Reshaping an antibody against the SMOC1 thyroglobulin type-1 domain

The surface this antibody covers is mostly loops, with a few strand residues, and it mixes aromatic rings with polar side chains. It belongs to a thyroglobulin type-1 domain of mouse SPARC-related modular calcium-binding protein 1 (SMOC1).

Target sequence: QSKCRLERAQALEQAKKPQEAVFVPECGEDGSFTQVQCHTYTGYCWCVTPDGKPISGSSVQNKTPVC

Starting antibody Fv: VH: QVQLVQSGAEVKKPGASVKVSCKASGYTFTNFLMNWVRQATGQGLEWMGWIMTKFGIAGYAQKFQGRVTMTRNTSISTAYMELSSLRSEDTAVYYCARGIFHGNQLIMDYWGQGTTVTVSS VL: QSVLTQPPSVSAAPGQKVTISCSGSSSNIGRYGVSWYQQLPGTAPKLLIYDNNKRPSGIPDRFSGSKSGTSATLGITGLQTGDEADYYCGTNLGRNASSSVFGGGTKLTVL

Every structure and binding effect here is computed rather than measured. Numbering is sequential along each chain. Each mutant is compared with the template, the best design so far.

At the start, heavy-chain CDR-H1 meets target Glu20 and Ala21, CDR-H2 covers a patch including target Phe23, Tyr44 and Trp46, and CDR-H3 reaches target Gln19 and Tyr41. Light-chain CDR-L3 hydrogen-bonds to target Gln61 and Asn62.

Do heavy-chain Leu33Phe, Phe101Gln and Asn104Tyr weaken or strengthen the grip on the target?

Prediction: Neither, the grip is essentially unchanged. In the template, heavy-chain Leu33 grazes target Ala21 and Thr42, Phe101 rests against target Ala21 and Tyr41, and Asn104 has no steady partner. The mutant cannot be placed reliably, so contacts offer no explanation. The template stays.

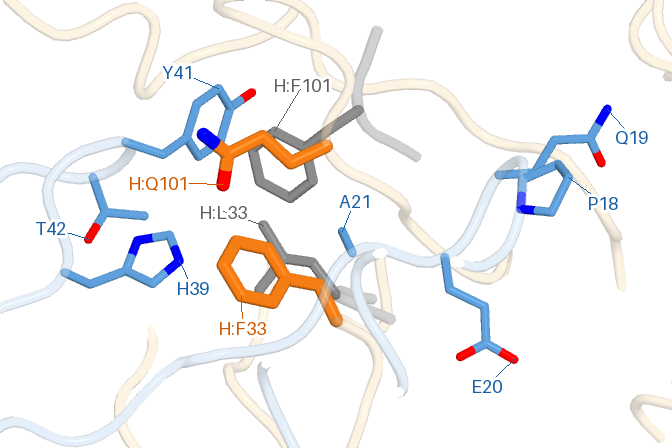
Heavy-chain Phe101Gln and Leu33Phe, old side chains gray and new ones orange, with target Ala21, Tyr41 and Thr42 in blue. The close-ups each come from a single predicted structure, whose polar contacts are dashed; the text goes by what most predictions agree on, which may be fewer bonds.

Do heavy-chain Leu33His, Phe55Trp and Gly59Val reduce how well the binder holds on?

Prediction: Yes, the hold is reduced. In CDR-H2, heavy-chain Phe55 lies against target Phe23, Trp46 and Pro54, while Gly59 skims target Tyr44. Larger side chains might crowd this patch, but the mutant's pose is uncertain.

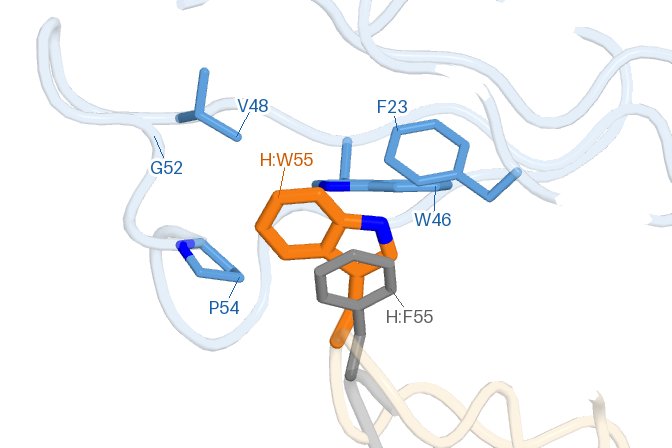
Heavy-chain Phe55Trp with target Phe23, Trp46 and Pro54.

Is binding enhanced by heavy-chain Asn31Ser, Phe101Gln and Gln105His?

Prediction: No, it is diminished. Heavy-chain Asn31 hydrogen-bonds to target Glu20 in the template, whereas Gln105 makes no lasting contact. The shorter serine may serve that acid less well, although there is no dependable pose to confirm it.

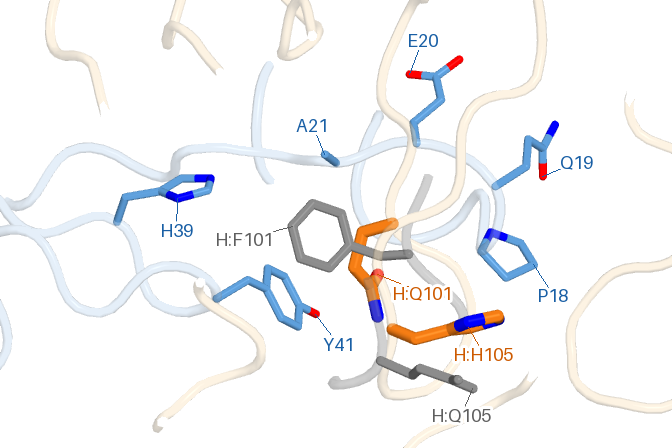
Heavy-chain Phe101Gln and Gln105His with target Gln19, Ala21 and Tyr41.

Are heavy-chain Phe55Val and Phe101Gln, with light-chain Asn96Gly, expected to strengthen or weaken binding?

Prediction: They strengthen it, and this mutant becomes the template. Heavy-chain Val55 still meets target Phe23 and Trp46 but gives up Pro54. Heavy-chain Gln101 keeps the backbone hydrogen bond to target Gln19 and the packing against Ala21 and Tyr41. Light-chain Gly96 loses target Gly43 and Asn62, and only brushes Thr40 through Thr42. Less bulk may let the loops settle better, though no single replacement can be credited.

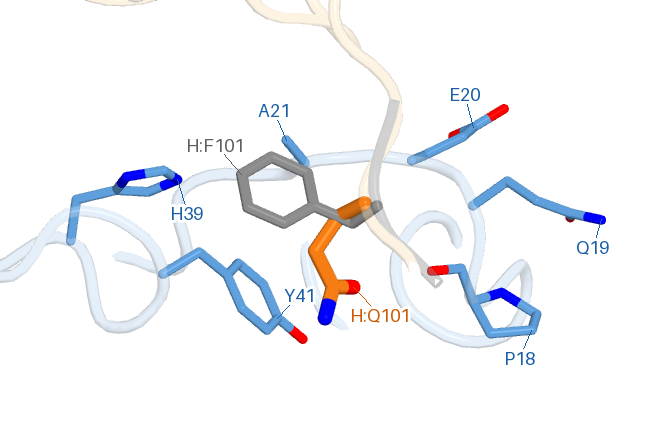
Heavy-chain Phe101Gln with target Gln19, Ala21 and Tyr41.

Can you tell whether heavy-chain Asn31Ser and Met52Asp, with light-chain Gly33Phe, improve or worsen binding?

Prediction: They worsen it. Heavy-chain Ser31 loses the hydrogen bond to target Glu20. Heavy-chain Asp52 trades methionine's packing against target His39, Thr42 and Trp46 for a hydrogen bond to His39, which may not repay the cost of placing a charge in an aromatic patch. Light-chain position 33, in CDR-L1, stays off the target.

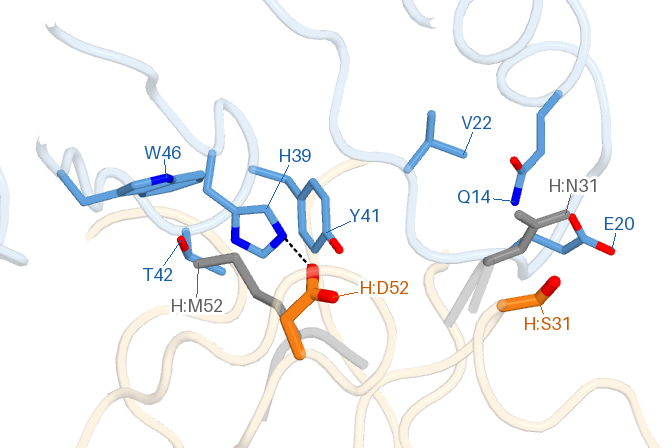
Heavy-chain Asn31Ser and Met52Asp with target Glu20, His39 and Trp46.

Would you say heavy-chain Leu33Phe and Asn104Tyr raise binding?

Prediction: They do, and both join the template. Heavy-chain Phe33 presses against target Ala21 and Thr42, which leucine only grazes, and Tyr104 newly reaches target Tyr41. The rings plausibly fill unused space. The same pair is part of an earlier neutral mutant, so its value seems to depend on the surrounding loops.

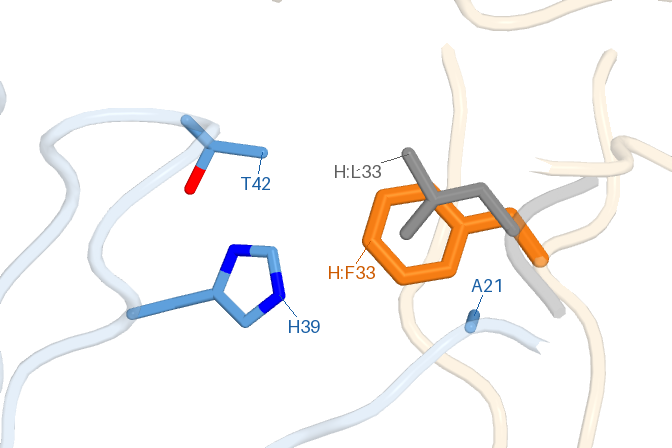
Heavy-chain Leu33Phe with target Ala21, His39 and Thr42.

Do heavy-chain Phe33Gln and light-chain Gly96His weaken or strengthen the grip?

Prediction: They weaken it greatly. A polar amide replaces the ring that covers target Ala21 and Thr42, and histidine adds bulk where glycine skims target Tyr41. Either could upset the fit, but no trustworthy pose emerges.

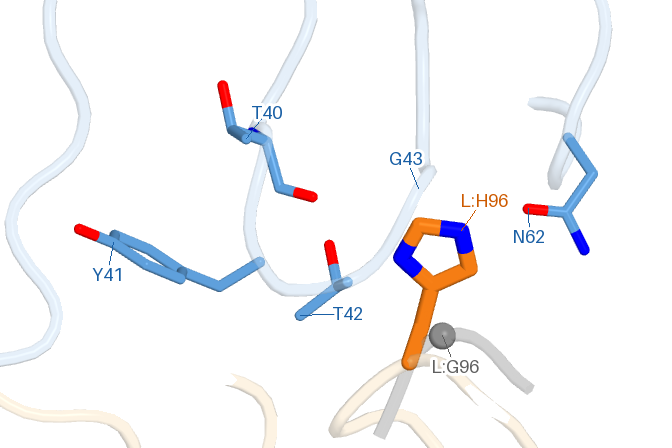
Light-chain Gly96His with target Tyr41, Thr42 and Asn62.

Do heavy-chain Phe33Leu, Val55Phe and Tyr104Asn reduce the binder's hold?

Prediction: Yes, sharply. These returns to starting residues remove the rings that meet target Ala21, Thr42 and Tyr41, and restore bulk beside target Phe23 and Trp46. The loss agrees with the earlier gains, though the new contacts cannot be established.

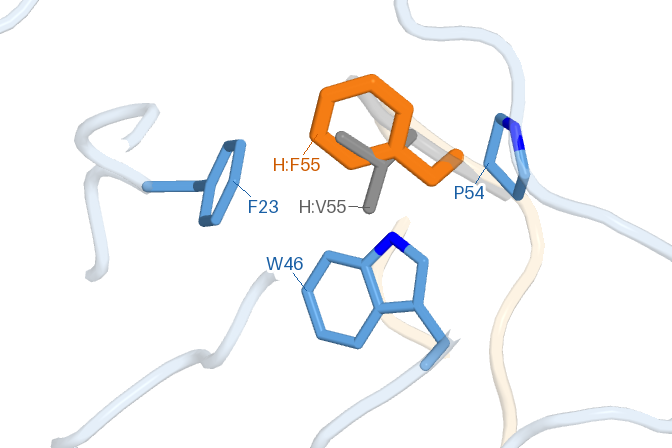
Heavy-chain Val55Phe with target Phe23, Trp46 and Pro54.

Is binding enhanced by light-chain Gly94Leu, Ser98Thr and Ser99Pro?

Prediction: Yes, and all three are carried forward. Light-chain Leu94 lays a hydrophobic side chain against target Tyr41 and Thr42, where glycine has no steady contact, and neighbouring Arg95 gains a hydrogen bond to the target Thr40 backbone. Light-chain Thr98 gives up serine's contacts with target Thr42 and Gln61, and Pro99 makes none. The new packing may outweigh that loss, and proline may stiffen the loop.

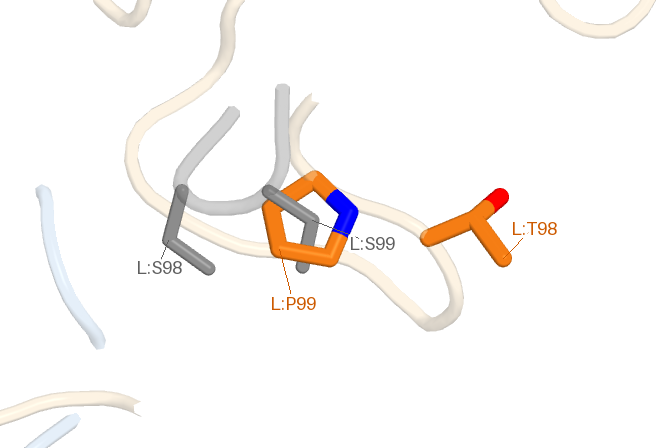
Light-chain Ser98Thr and Ser99Pro, with the old binder laid onto the new pose and no target residue close enough to draw.

Are heavy-chain Val55Tyr and Gln101Tyr, with light-chain Leu94Trp, expected to strengthen or weaken binding?

Prediction: They weaken it severely. Heavy-chain Val55 already touches target Phe23 and Trp46, while heavy-chain Gln101 and light-chain Leu94 share target Tyr41. Large rings may overfill these sites, but without a reliable pose that remains an inference.

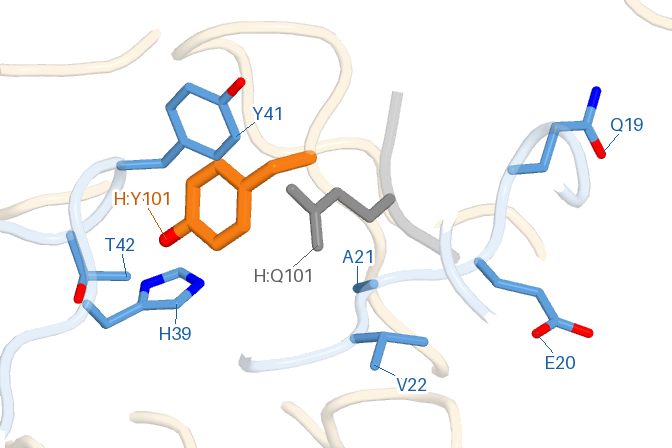
Heavy-chain Gln101Tyr with target Gln19, Ala21 and Tyr41.

Can you tell whether heavy-chain Gly103Ser, Tyr104Asp and Gln105Asn improve or worsen binding?

Prediction: Neither; they look neutral, and the template stays. This stretch of CDR-H3 lets go of target Tyr41. Other contacts shift both ways: heavy-chain Phe33 gains target His39, for example, while heavy-chain Trp50 loses target Tyr44. The ring at heavy-chain position 104 appears dispensable in this setting.

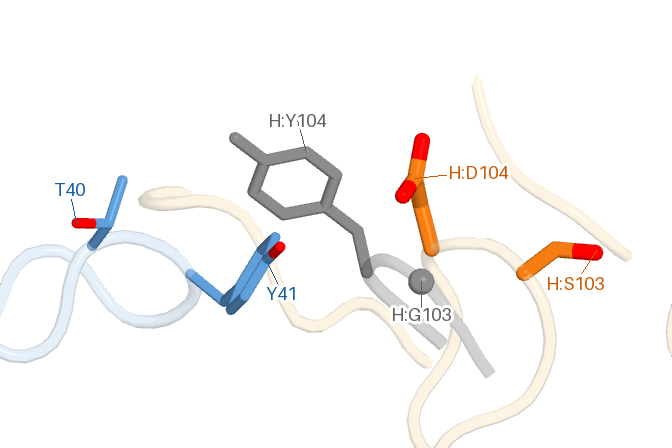
Heavy-chain Tyr104Asp and Gly103Ser with target Thr40 and Tyr41.

Would you say heavy-chain Phe33Met and Val55Trp, with light-chain Leu94Met, raise binding?

Prediction: They don't; they lower it greatly. Heavy-chain Met33 keeps target Ala21 but loses Thr42. Heavy-chain Trp55 reaches target Pro54 in place of Trp46, and nearby Ile57 loses target Tyr44 and Ser59, suggesting that the big ring displaces CDR-H2. Light-chain Met94 keeps leucine's partners, so the heavy-chain replacements are the likelier cause.

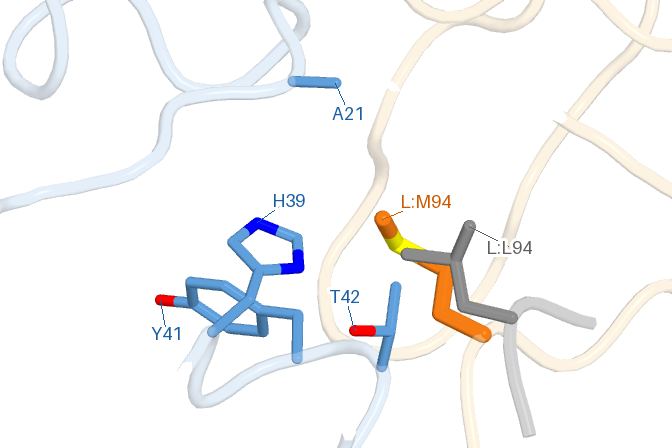
Light-chain Leu94Met with target Tyr41 and Thr42.

Do heavy-chain Asn31Ser, Met52Asp and His102Arg weaken or strengthen the grip?

Prediction: They weaken it by a wide margin. Heavy-chain Ser31 hydrogen-bonds to target Gln14 and Glu20 here, but Asp52 loses methionine's packing against target His39 and Trp46. Heavy-chain position 102 has no steady partner before or after, although neighbouring Gln101 loses its backbone bond to target Gln19. Lost hydrophobic packing is again a plausible contributor.

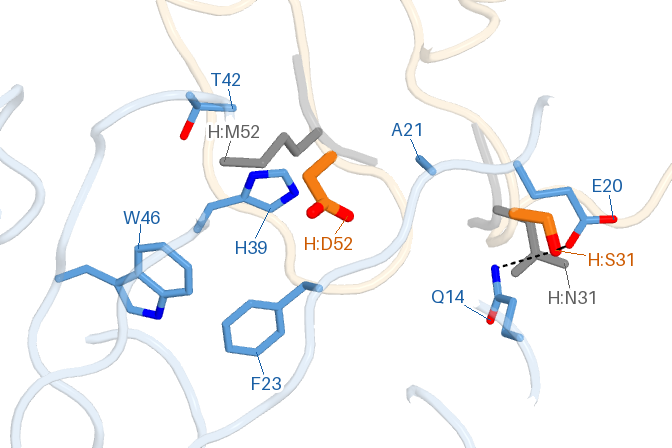
Heavy-chain Asn31Ser and Met52Asp with target Gln14, Glu20, His39 and Trp46.

Do heavy-chain Gly99Ala and light-chain Ala97Asn reduce how well the binder holds on?

Prediction: No, the hold becomes firmer, and this mutant becomes the template. Heavy-chain position 99 remains out of steady contact, and light-chain Asn97 gains only a faint touch on target Gln61. Contacts do little to explain the gain; alanine may restrain CDR-H3 more than glycine does.

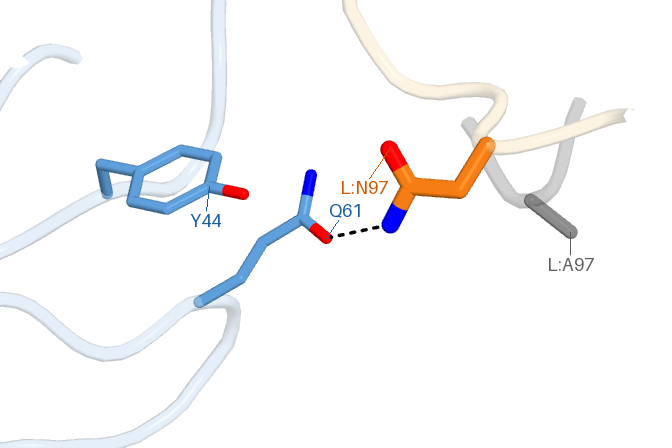
Light-chain Ala97Asn with target Tyr44 and Gln61, the old binder laid onto the new pose.

Is binding enhanced by heavy-chain Gln101Phe and Tyr104Asn, with light-chain Asn97Ala?

Prediction: No, it is greatly diminished. In this template, heavy-chain Gln101 hydrogen-bonds to the backbone of target Gln19 and Val22. Phenylalanine loses those bonds and lies against target Ala21, His39 and Tyr41. Heavy-chain Asn104 scarcely reaches target Tyr41, and heavy-chain Asn31 loses its bond to target Glu20. Light-chain position 97 brushes target Gln61 either way. The missing hydrogen bonds may account for much of the drop.

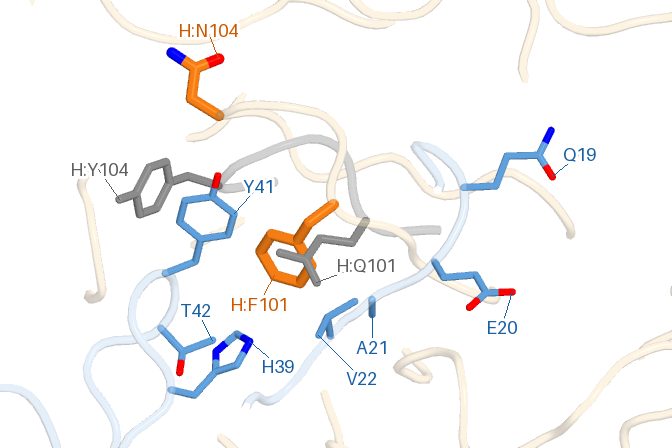
Heavy-chain Gln101Phe and Tyr104Asn with target Gln19, Val22 and Tyr41.

The best design carries heavy-chain Leu33Phe, Phe55Val, Gly99Ala, Phe101Gln and Asn104Tyr, with light-chain Gly94Leu, Asn96Gly, Ala97Asn, Ser98Thr and Ser99Pro. It is predicted to bind far better than the starting antibody, and its interface is modelled with confidence.

Its sequence: VH: QVQLVQSGAEVKKPGASVKVSCKASGYTFTNFFMNWVRQATGQGLEWMGWIMTKVGIAGYAQKFQGRVTMTRNTSISTAYMELSSLRSEDTAVYYCARAIQHGYQLIMDYWGQGTTVTVSS VL: QSVLTQPPSVSAAPGQKVTISCSGSSSNIGRYGVSWYQQLPGTAPKLLIYDNNKRPSGIPDRFSGSKSGTSATLGITGLQTGDEADYYCGTNLLRGNTPSVFGGGTKLTVL

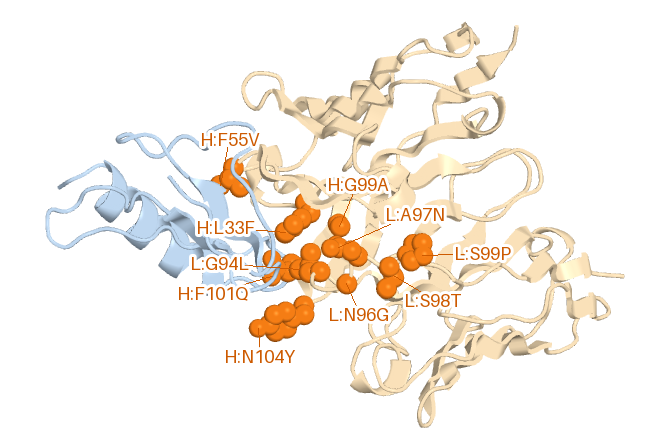
The whole final complex, target pale blue and binder pale orange, with side chains that differ from the start as orange spheres.

Because the replacements come in groups, the preferences of each position are inferred. The predictions favor hydrophobic cover over target Phe23, His39, Tyr44 and Trp46, supplied by heavy-chain Trp50, Met52, Ile57 and a compact Val55. They also favor a phenyl ring at heavy-chain position 33, against target Ala21 and Thr42, and leucine at light-chain position 94, against target Tyr41 and Thr42. Heavy-chain Tyr104 adds packing but appears replaceable.

Around this core, the predictions favor polar anchors: amides at heavy-chain Asn31 and Gln101 for the target loop from Gln19 to Val22, and light-chain Arg95 for the target Thr40 backbone, with a small Gly96 next to that arginine. They disfavor mutants with aspartate at heavy-chain position 52, polar or slimmer side chains at heavy-chain position 33, or large rings at heavy-chain positions 55 and 101 and light-chain position 94.